# Fitting a nanobody to a ThiS family protein

The nanobody covered a largely hydrophobic face of its target, a ThiS family protein. Helices presented proline, leucine and valine side chains, and neighbouring strands and loops added further nonpolar surface with a few polar groups. Every structure and binding outcome described here was computed, and none was measured.

Target sequence: MHIRLPGTLLHYVGHSDALIYDAGTVRDALSMLVQEYPPLGLVLLDPTGQVQRFHSLFLNGEQLRNDELDRSAAADDRLEVLTAIAGG

Starting nanobody: QVQLVESGGGLVQAGGSLRLSCVVSGSISGPNVGGWYRQAPGKQRELVAAINSNDRIYYVDSVKGRFTISKDNAKKTVYLQMNSLKPEDTADYFCNLLILGYAPREVWGQGTQVTVSS

Computed backbone of the complex, before any changes:
Amino acid sequence: MHIRLPGTLLHYVGHSDALIYDAGTVRDALSMLVQEYPPLGLVLLDPTGQVQRFHSLFLNGEQLRNDELDRSAAADDRLEVLTAIAGG
Amino acid sequence: QVQLVESGGGLVQAGGSLRLSCVVSGSISGPNVGGWYRQAPGKQRELVAAINSNDRIYYVDSVKGRFTISKDNAKKTVYLQMNSLKPEDTADYFCNLLILGYAPREVWGQGTQVTVSS
């Protein structure tokens, strides 16, 4: 699974611009990401370990609901993390 | 708007201590992460410590047990207590505030120099 972060979070992953994880689910891929870059846990996760609700997750361009993180992940799947923007 | 002002840098001998302060001006609402970064000459800026609005904390391995990040919400201040300082800690130290949620943005301070002599 390939993960893309918003620009405001890139400082947390150092120089890496390729976040690729061999994971069975979206949840497992996010867990691997936070394990590799622990400060991301401060911004991505709430105190219960769930994705903070002001982030939106898109799997291959389709938005995931909060209860869909256990969906199967394939090697060429693309997960995009977006932070909510104020409505106009 | 939101501005950050660092203070507390200076020259100190190895083994000494310094306390950095970062005063936040302006209004902050919602989830946020306060952090301290450092940059030595010829090196890339690195995250040293961070604390979020739920008091979860991160330290880079090289400072664990020596540095302590804290905050005072009433004073709108983020602190970095630096103990057992080493020459390798010599750098410009920058306060950073990552504001999350409604209108995500990042704010940087101007930096404060820390020099640790052997």

Residues are numbered sequentially along each chain, without an antibody scheme. Each mutant was compared with the best design so far, called the reference.

## CDR2 and the target's prolines

The first mutant had glutamine in place of binder Tyr58, which lay against target Pro38, Pro39 and Leu42. The swap was predicted to make the nanobody bind far worse, and no reliable complex emerged. Aromatic rings stack well on proline, and a flexible amide was probably a poor substitute.

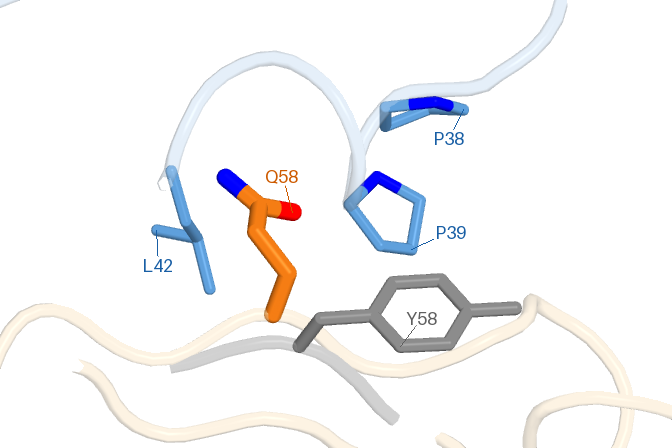
Glutamine in place of Tyr58 near target Pro38, Pro39 and Leu42, with the old side chain gray, the new one orange and the target's residues blue. Each close-up shows one of several predicted models, with close polar atoms joined by dashes; the text counts only contacts that most of the models share.

## CDR1 and CDR3 around target Phe54 and Ile85

Next came phenylalanine in place of Leu100, a CDR3 residue touching target Val43 and Phe54. It hardly changed predicted binding, so the starting design remained the reference. The ring also reached target His55 and Thr83, but these extra contacts brought no evident benefit.

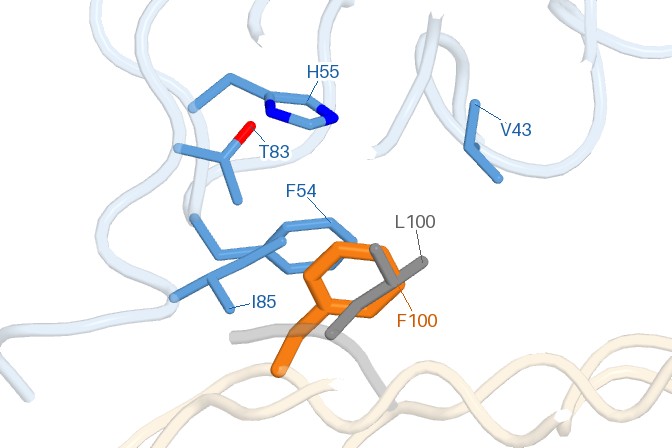
Phenylalanine in place of Leu100, with target Val43, Phe54, His55 and Thr83.

A triple mutant combined tyrosine in place of CDR1 Pro31 with tryptophan in place of both Tyr58 and Leu100. The proline had touched target Phe54, and the other two occupied the patches just described. The prediction was a large improvement, and this mutant became the reference.

Tyr31 hydrogen-bonded to the backbone of target Leu42 and met Gln52 and Phe54, while Trp58 kept its predecessor's partners. Trp100 covered target Val43, Phe54, His55 and Ile85 and hydrogen-bonded to Thr83. Broader packing and new hydrogen bonds plausibly helped, but no single swap could be credited.

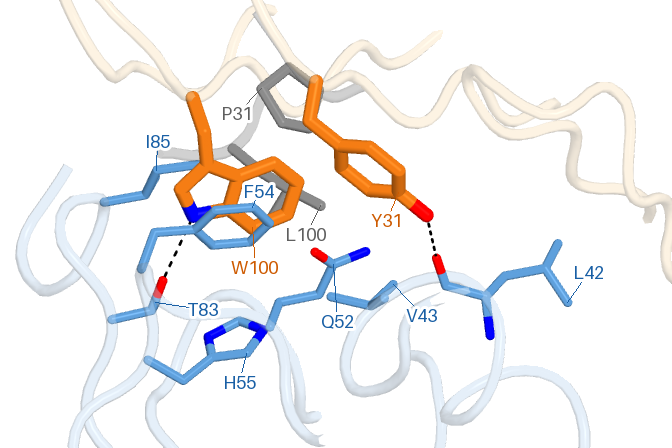
Tryptophan in place of Leu100 and tyrosine in place of Pro31, with target Leu42, Gln52, Phe54 and Thr83.

Asparagine was then put in place of CDR3 Leu98, which grazed target Thr8, Leu9, Tyr12 and Ile85. This mutant was expected to bind far worse and could not be placed with confidence. Although similar in size, an amide is costlier to remove from water and probably ill suited these mostly nonpolar surroundings.

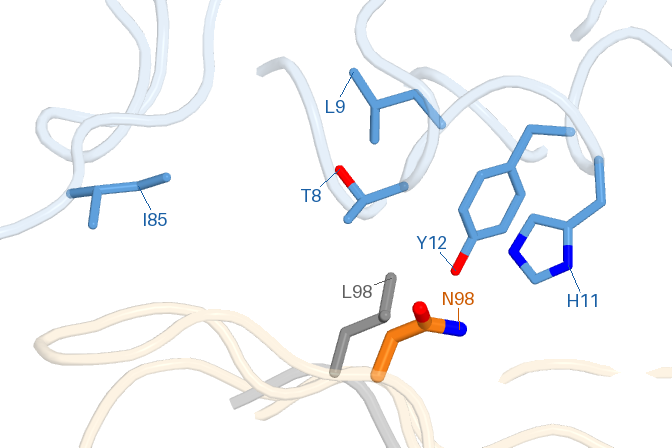
Asparagine in place of Leu98, with target Thr8, Leu9, Tyr12 and Ile85.

Another mutant had phenylalanine in place of Trp100, the ring spanning target Val43, Phe54, His55 and Ile85. As a result, predicted affinity fell. Phenylalanine touched target Val43, Phe54 and Thr83, but its smaller ring and inability to hydrogen-bond to Thr83 probably counted against it.

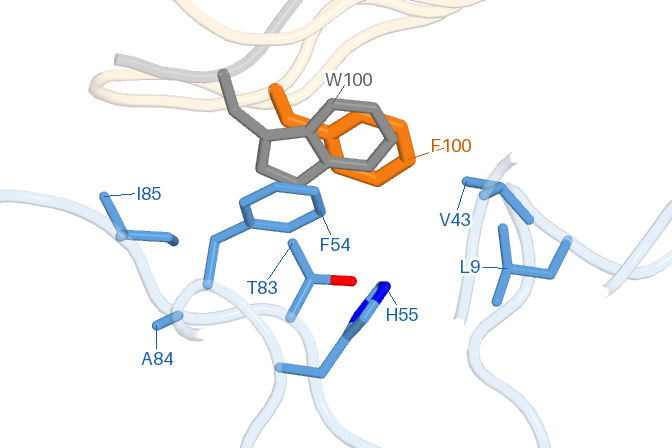
Phenylalanine in place of Trp100, with target Val43, Phe54, His55, Thr83 and Ile85.

The same swap was next combined with valine in place of CDR2 Ala50, which brushed target Leu42, and proline in place of CDR3 Gly101, which had no lasting contact. Together they were roughly neutral for predicted affinity, and the reference was kept. Val50 met target Tyr12 and Leu42, Phe100 met Val43, Phe54, His55 and Thr83, and Pro101 met Phe54. One or both added swaps apparently offset the loss of tryptophan.

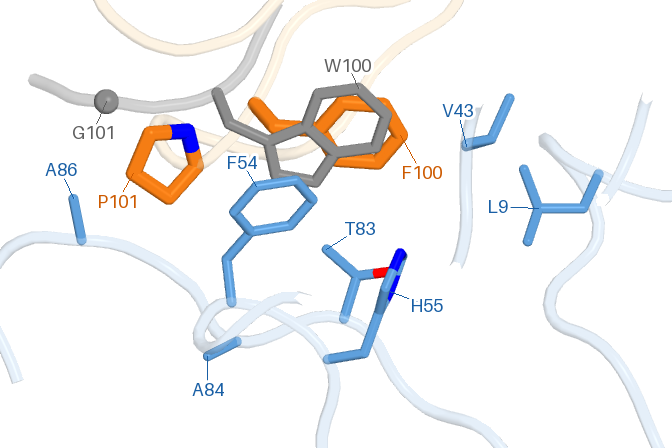
Phenylalanine in place of Trp100 and proline in place of Gly101, with target Val43, Phe54, His55 and Thr83.

Proline in place of the uncontacted Gly101 was also tried alone. In the model it made the nanobody bind worse. Proline only skimmed target Ala84, Ile85 and Ala86, while binder Trp100 lost Ile85 and binder Pro104 lost Ala84. A stiffer backbone may have repositioned these neighbours.

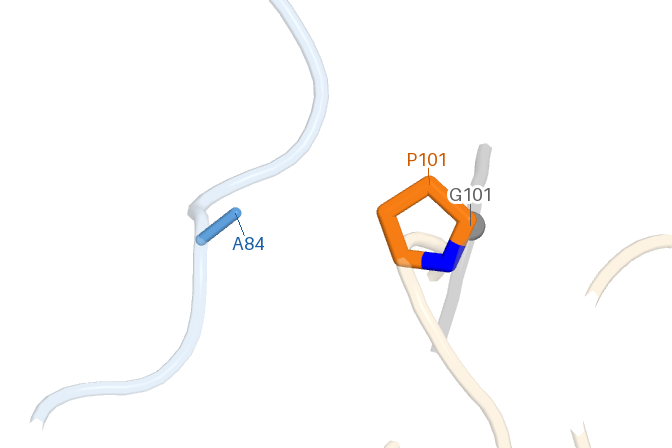
Proline in place of Gly101 near target Ala84, with the old binder overlaid on the new pose.

Further along CDR3, tyrosine went in place of Arg105, which lightly touched target Ile85. It hurt predicted binding badly. Tyrosine found no steady partner, and binder Trp100 lost both its hydrogen bond to target Thr83 and its packing against Ile85. Arginine may therefore have supported the loop indirectly.

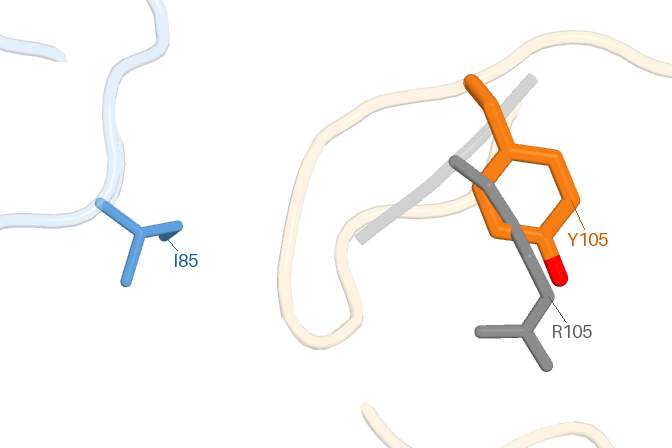
Tyrosine in place of Arg105, with target Ile85.

In CDR1, leucine went in place of Tyr31, which hydrogen-bonded to target Leu42 and rested on Gln52 and Phe54. A severe impairment was predicted, with no dependable binding geometry. Leucine offered neither ring nor hydroxyl, and either absence could have mattered.

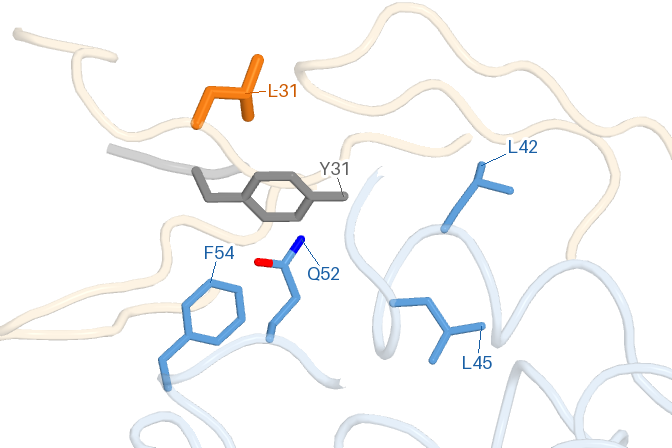
Leucine in place of Tyr31, overlaid on the earlier pose with target Leu42, Leu45, Gln52 and Phe54.

## The helical surface around target Leu42

Valine in place of Ala50, whose methyl group only just reached target Leu42, was now tested alone. The mutant was expected to bind better and became the reference. Valine packed against target Tyr12 and Leu42, and binder Leu98 gained Ile85, although Trp58 gave up Leu42. The two extra methyl groups probably filled a hydrophobic gap.

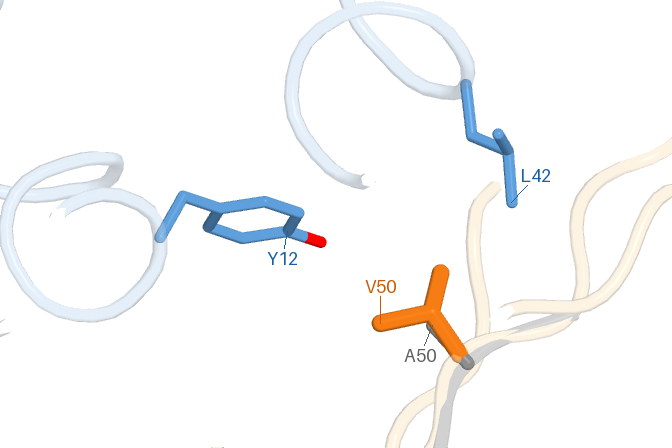
Valine in place of Ala50, with target Tyr12 and Leu42.

Glutamate was put in place of binder Trp58, now resting on target Pro39. Computed affinity dropped sharply as a result, and no convincing complex formed. As with glutamine, the aromatic face was gone, and a charge beside nonpolar surface probably added a penalty.

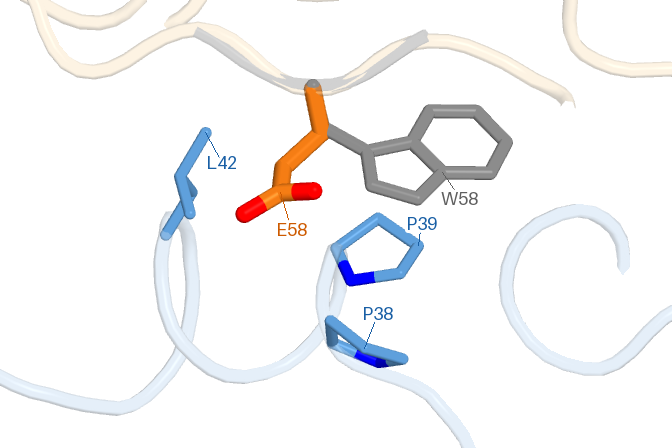
Glutamate in place of Trp58, overlaid on the earlier pose with target Pro38, Pro39 and Leu42.

Phenylalanine then went in place of Tyr31, which still contacted target Phe54 and the Leu42 backbone. The swap greatly reduced predicted affinity. The nanobody shifted, the new ring made no steady contact, and binder Val50 and Asn52 stopped packing against Leu42. Since only a hydroxyl was removed, its hydrogen bond probably anchored CDR1, which would also explain the leucine result.

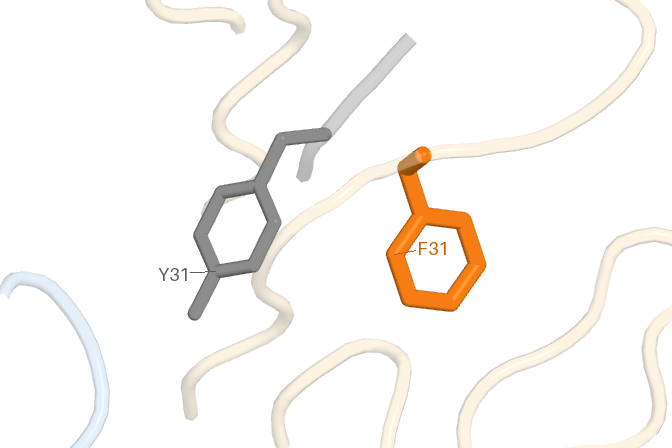
Phenylalanine in place of Tyr31, with the old binder overlaid on the new pose.

## Across the face, from target Ile85 to Pro39

Tryptophan was put in place of binder Arg105, still in glancing contact with target Ile85. It made modelled binding far worse and left no trustworthy pose. Both aromatic replacements had fared badly, perhaps because arginine's charge or flexibility mattered, though its sparse contacts did not explain why.

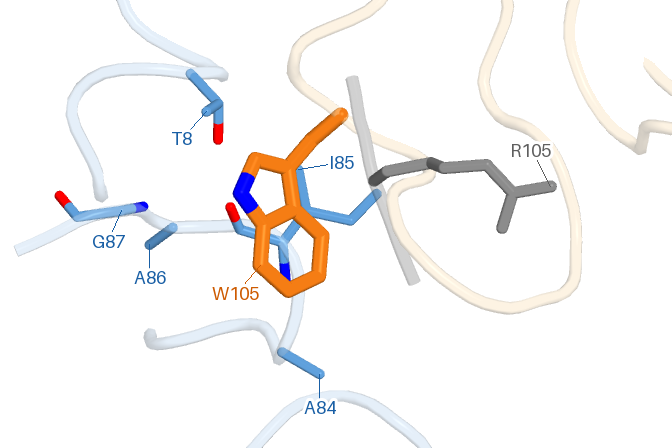
Tryptophan in place of Arg105, overlaid on the earlier pose with target Thr8, Ala84, Ile85 and Ala86.

Another triple mutant had leucine in place of Val33, isoleucine in place of Trp58 and leucine in place of Glu106. Val33 had packed against target Val43 and Trp58 against Pro39, while Glu106 grazed Thr8 and Ile85. The combination hurt predicted binding greatly, and its placement was uncertain. Losing the ring at 58 fitted earlier results, but any of the swaps could have contributed.

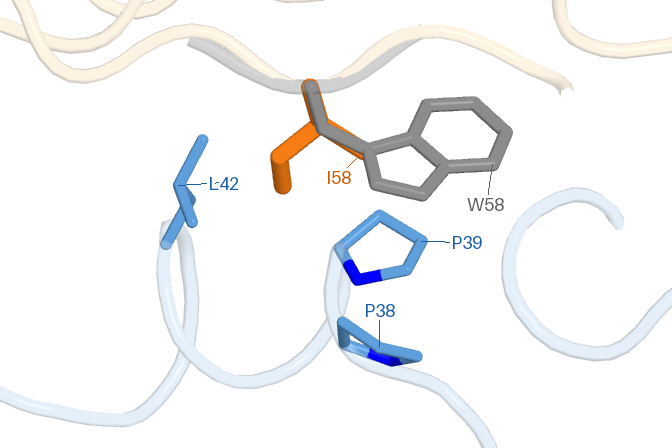
Isoleucine in place of Trp58, overlaid on the earlier pose with target Pro38, Pro39 and Leu42.

Tyrosine in place of Arg105, at the edge of target Ile85, was repeated with Val50 present. The prediction was again a large impairment. Tyrosine held no contact, and binder Leu98 and Trp100 both lost Ile85, again suggesting a disturbance of CDR3.

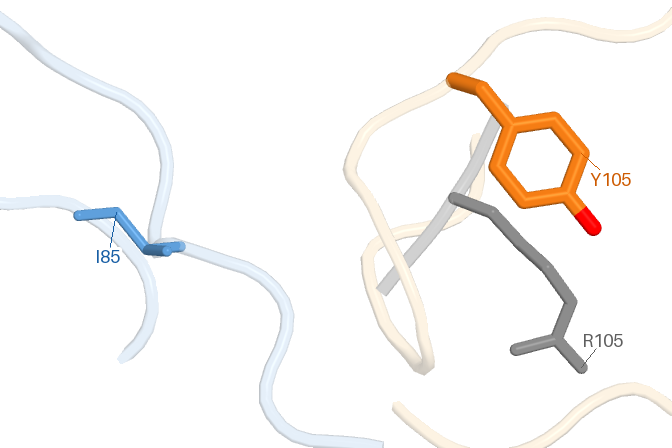
Tyrosine in place of Arg105, beside target Ile85.

Phenylalanine in place of Trp100, which still covered the target's Phe54 patch and bonded to Thr83, was likewise repeated. This mutant was expected to bind worse. The ring touched target Val43, Phe54, His55 and Thr83, but the missing hydrogen bond and Ile85 contact probably explained the loss.

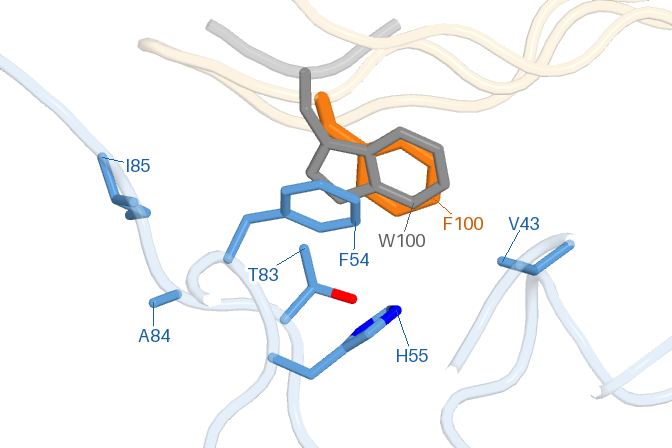
Phenylalanine in place of Trp100, among target Val43, Phe54, His55, Thr83 and Ile85.

Valine in place of Arg56 was combined with phenylalanine in place of Ile57 and proline in place of Ile99. Arg56 had lain against target Leu42, while Ile57 and Ile99 brushed Leu42 and Ile85, respectively. As a result of the swaps, predicted affinity fell steeply, with no reliable complex. Lost CDR2 packing or a kink in CDR3 could have been responsible, but the effects were not separated.

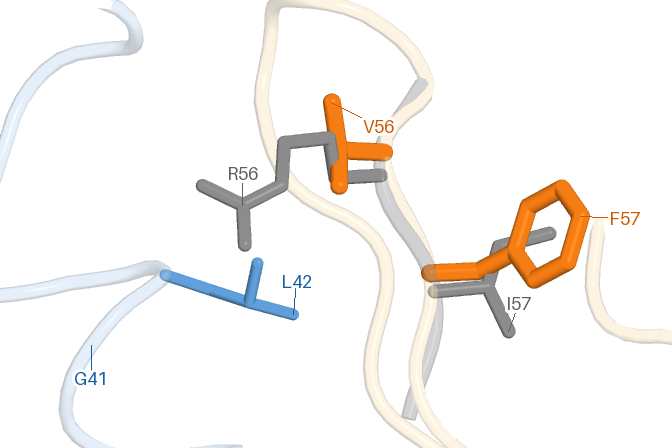
Valine in place of Arg56 and phenylalanine in place of Ile57, with target Gly41 and Leu42.

## The whole interface

The best design carried Tyr31, Val50, Trp58 and Trp100. Its interface was confidently modelled, and it was predicted to bind far better than the starting nanobody.

Final sequence: QVQLVESGGGLVQAGGSLRLSCVVSGSISGYNVGGWYRQAPGKQRELVAVINSNDRIWYVDSVKGRFTISKDNAKKTVYLQMNSLKPEDTADYFCNLLIWGYAPREVWGQGTQVTVSS

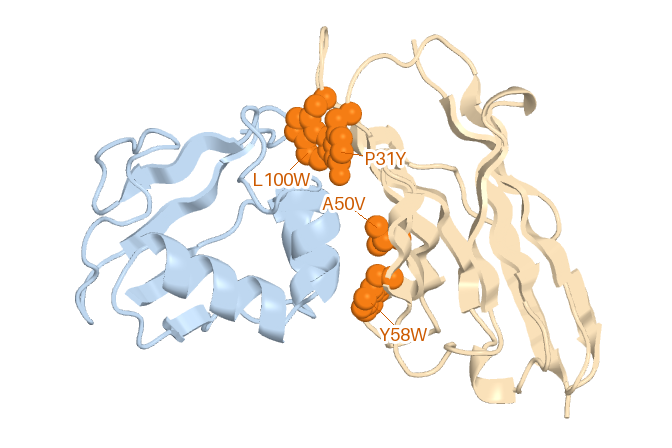
The final complex, with the target pale blue, the binder pale orange and the side chains that differ from the start as orange spheres.

The predictions favored broad hydrophobic packing secured by hydrogen bonds. Binder position 31 called for tyrosine, whose hydroxyl could reach the backbone of target Leu42. Position 100 preferred tryptophan, which covered the target's Phe54 patch and bonded to Thr83. Position 58 suited an aromatic ring against target Pro39, and position 50 a small branched side chain between target Tyr12 and Leu42.

The predictions disfavored glutamine or glutamate at binder position 58, asparagine for Leu98, loss of the hydroxyl at 31, a smaller ring at 100, proline alone at 101 and aromatic replacements for Arg105. Leu98 and Arg105 showed that a residue making little contact was not necessarily free to change.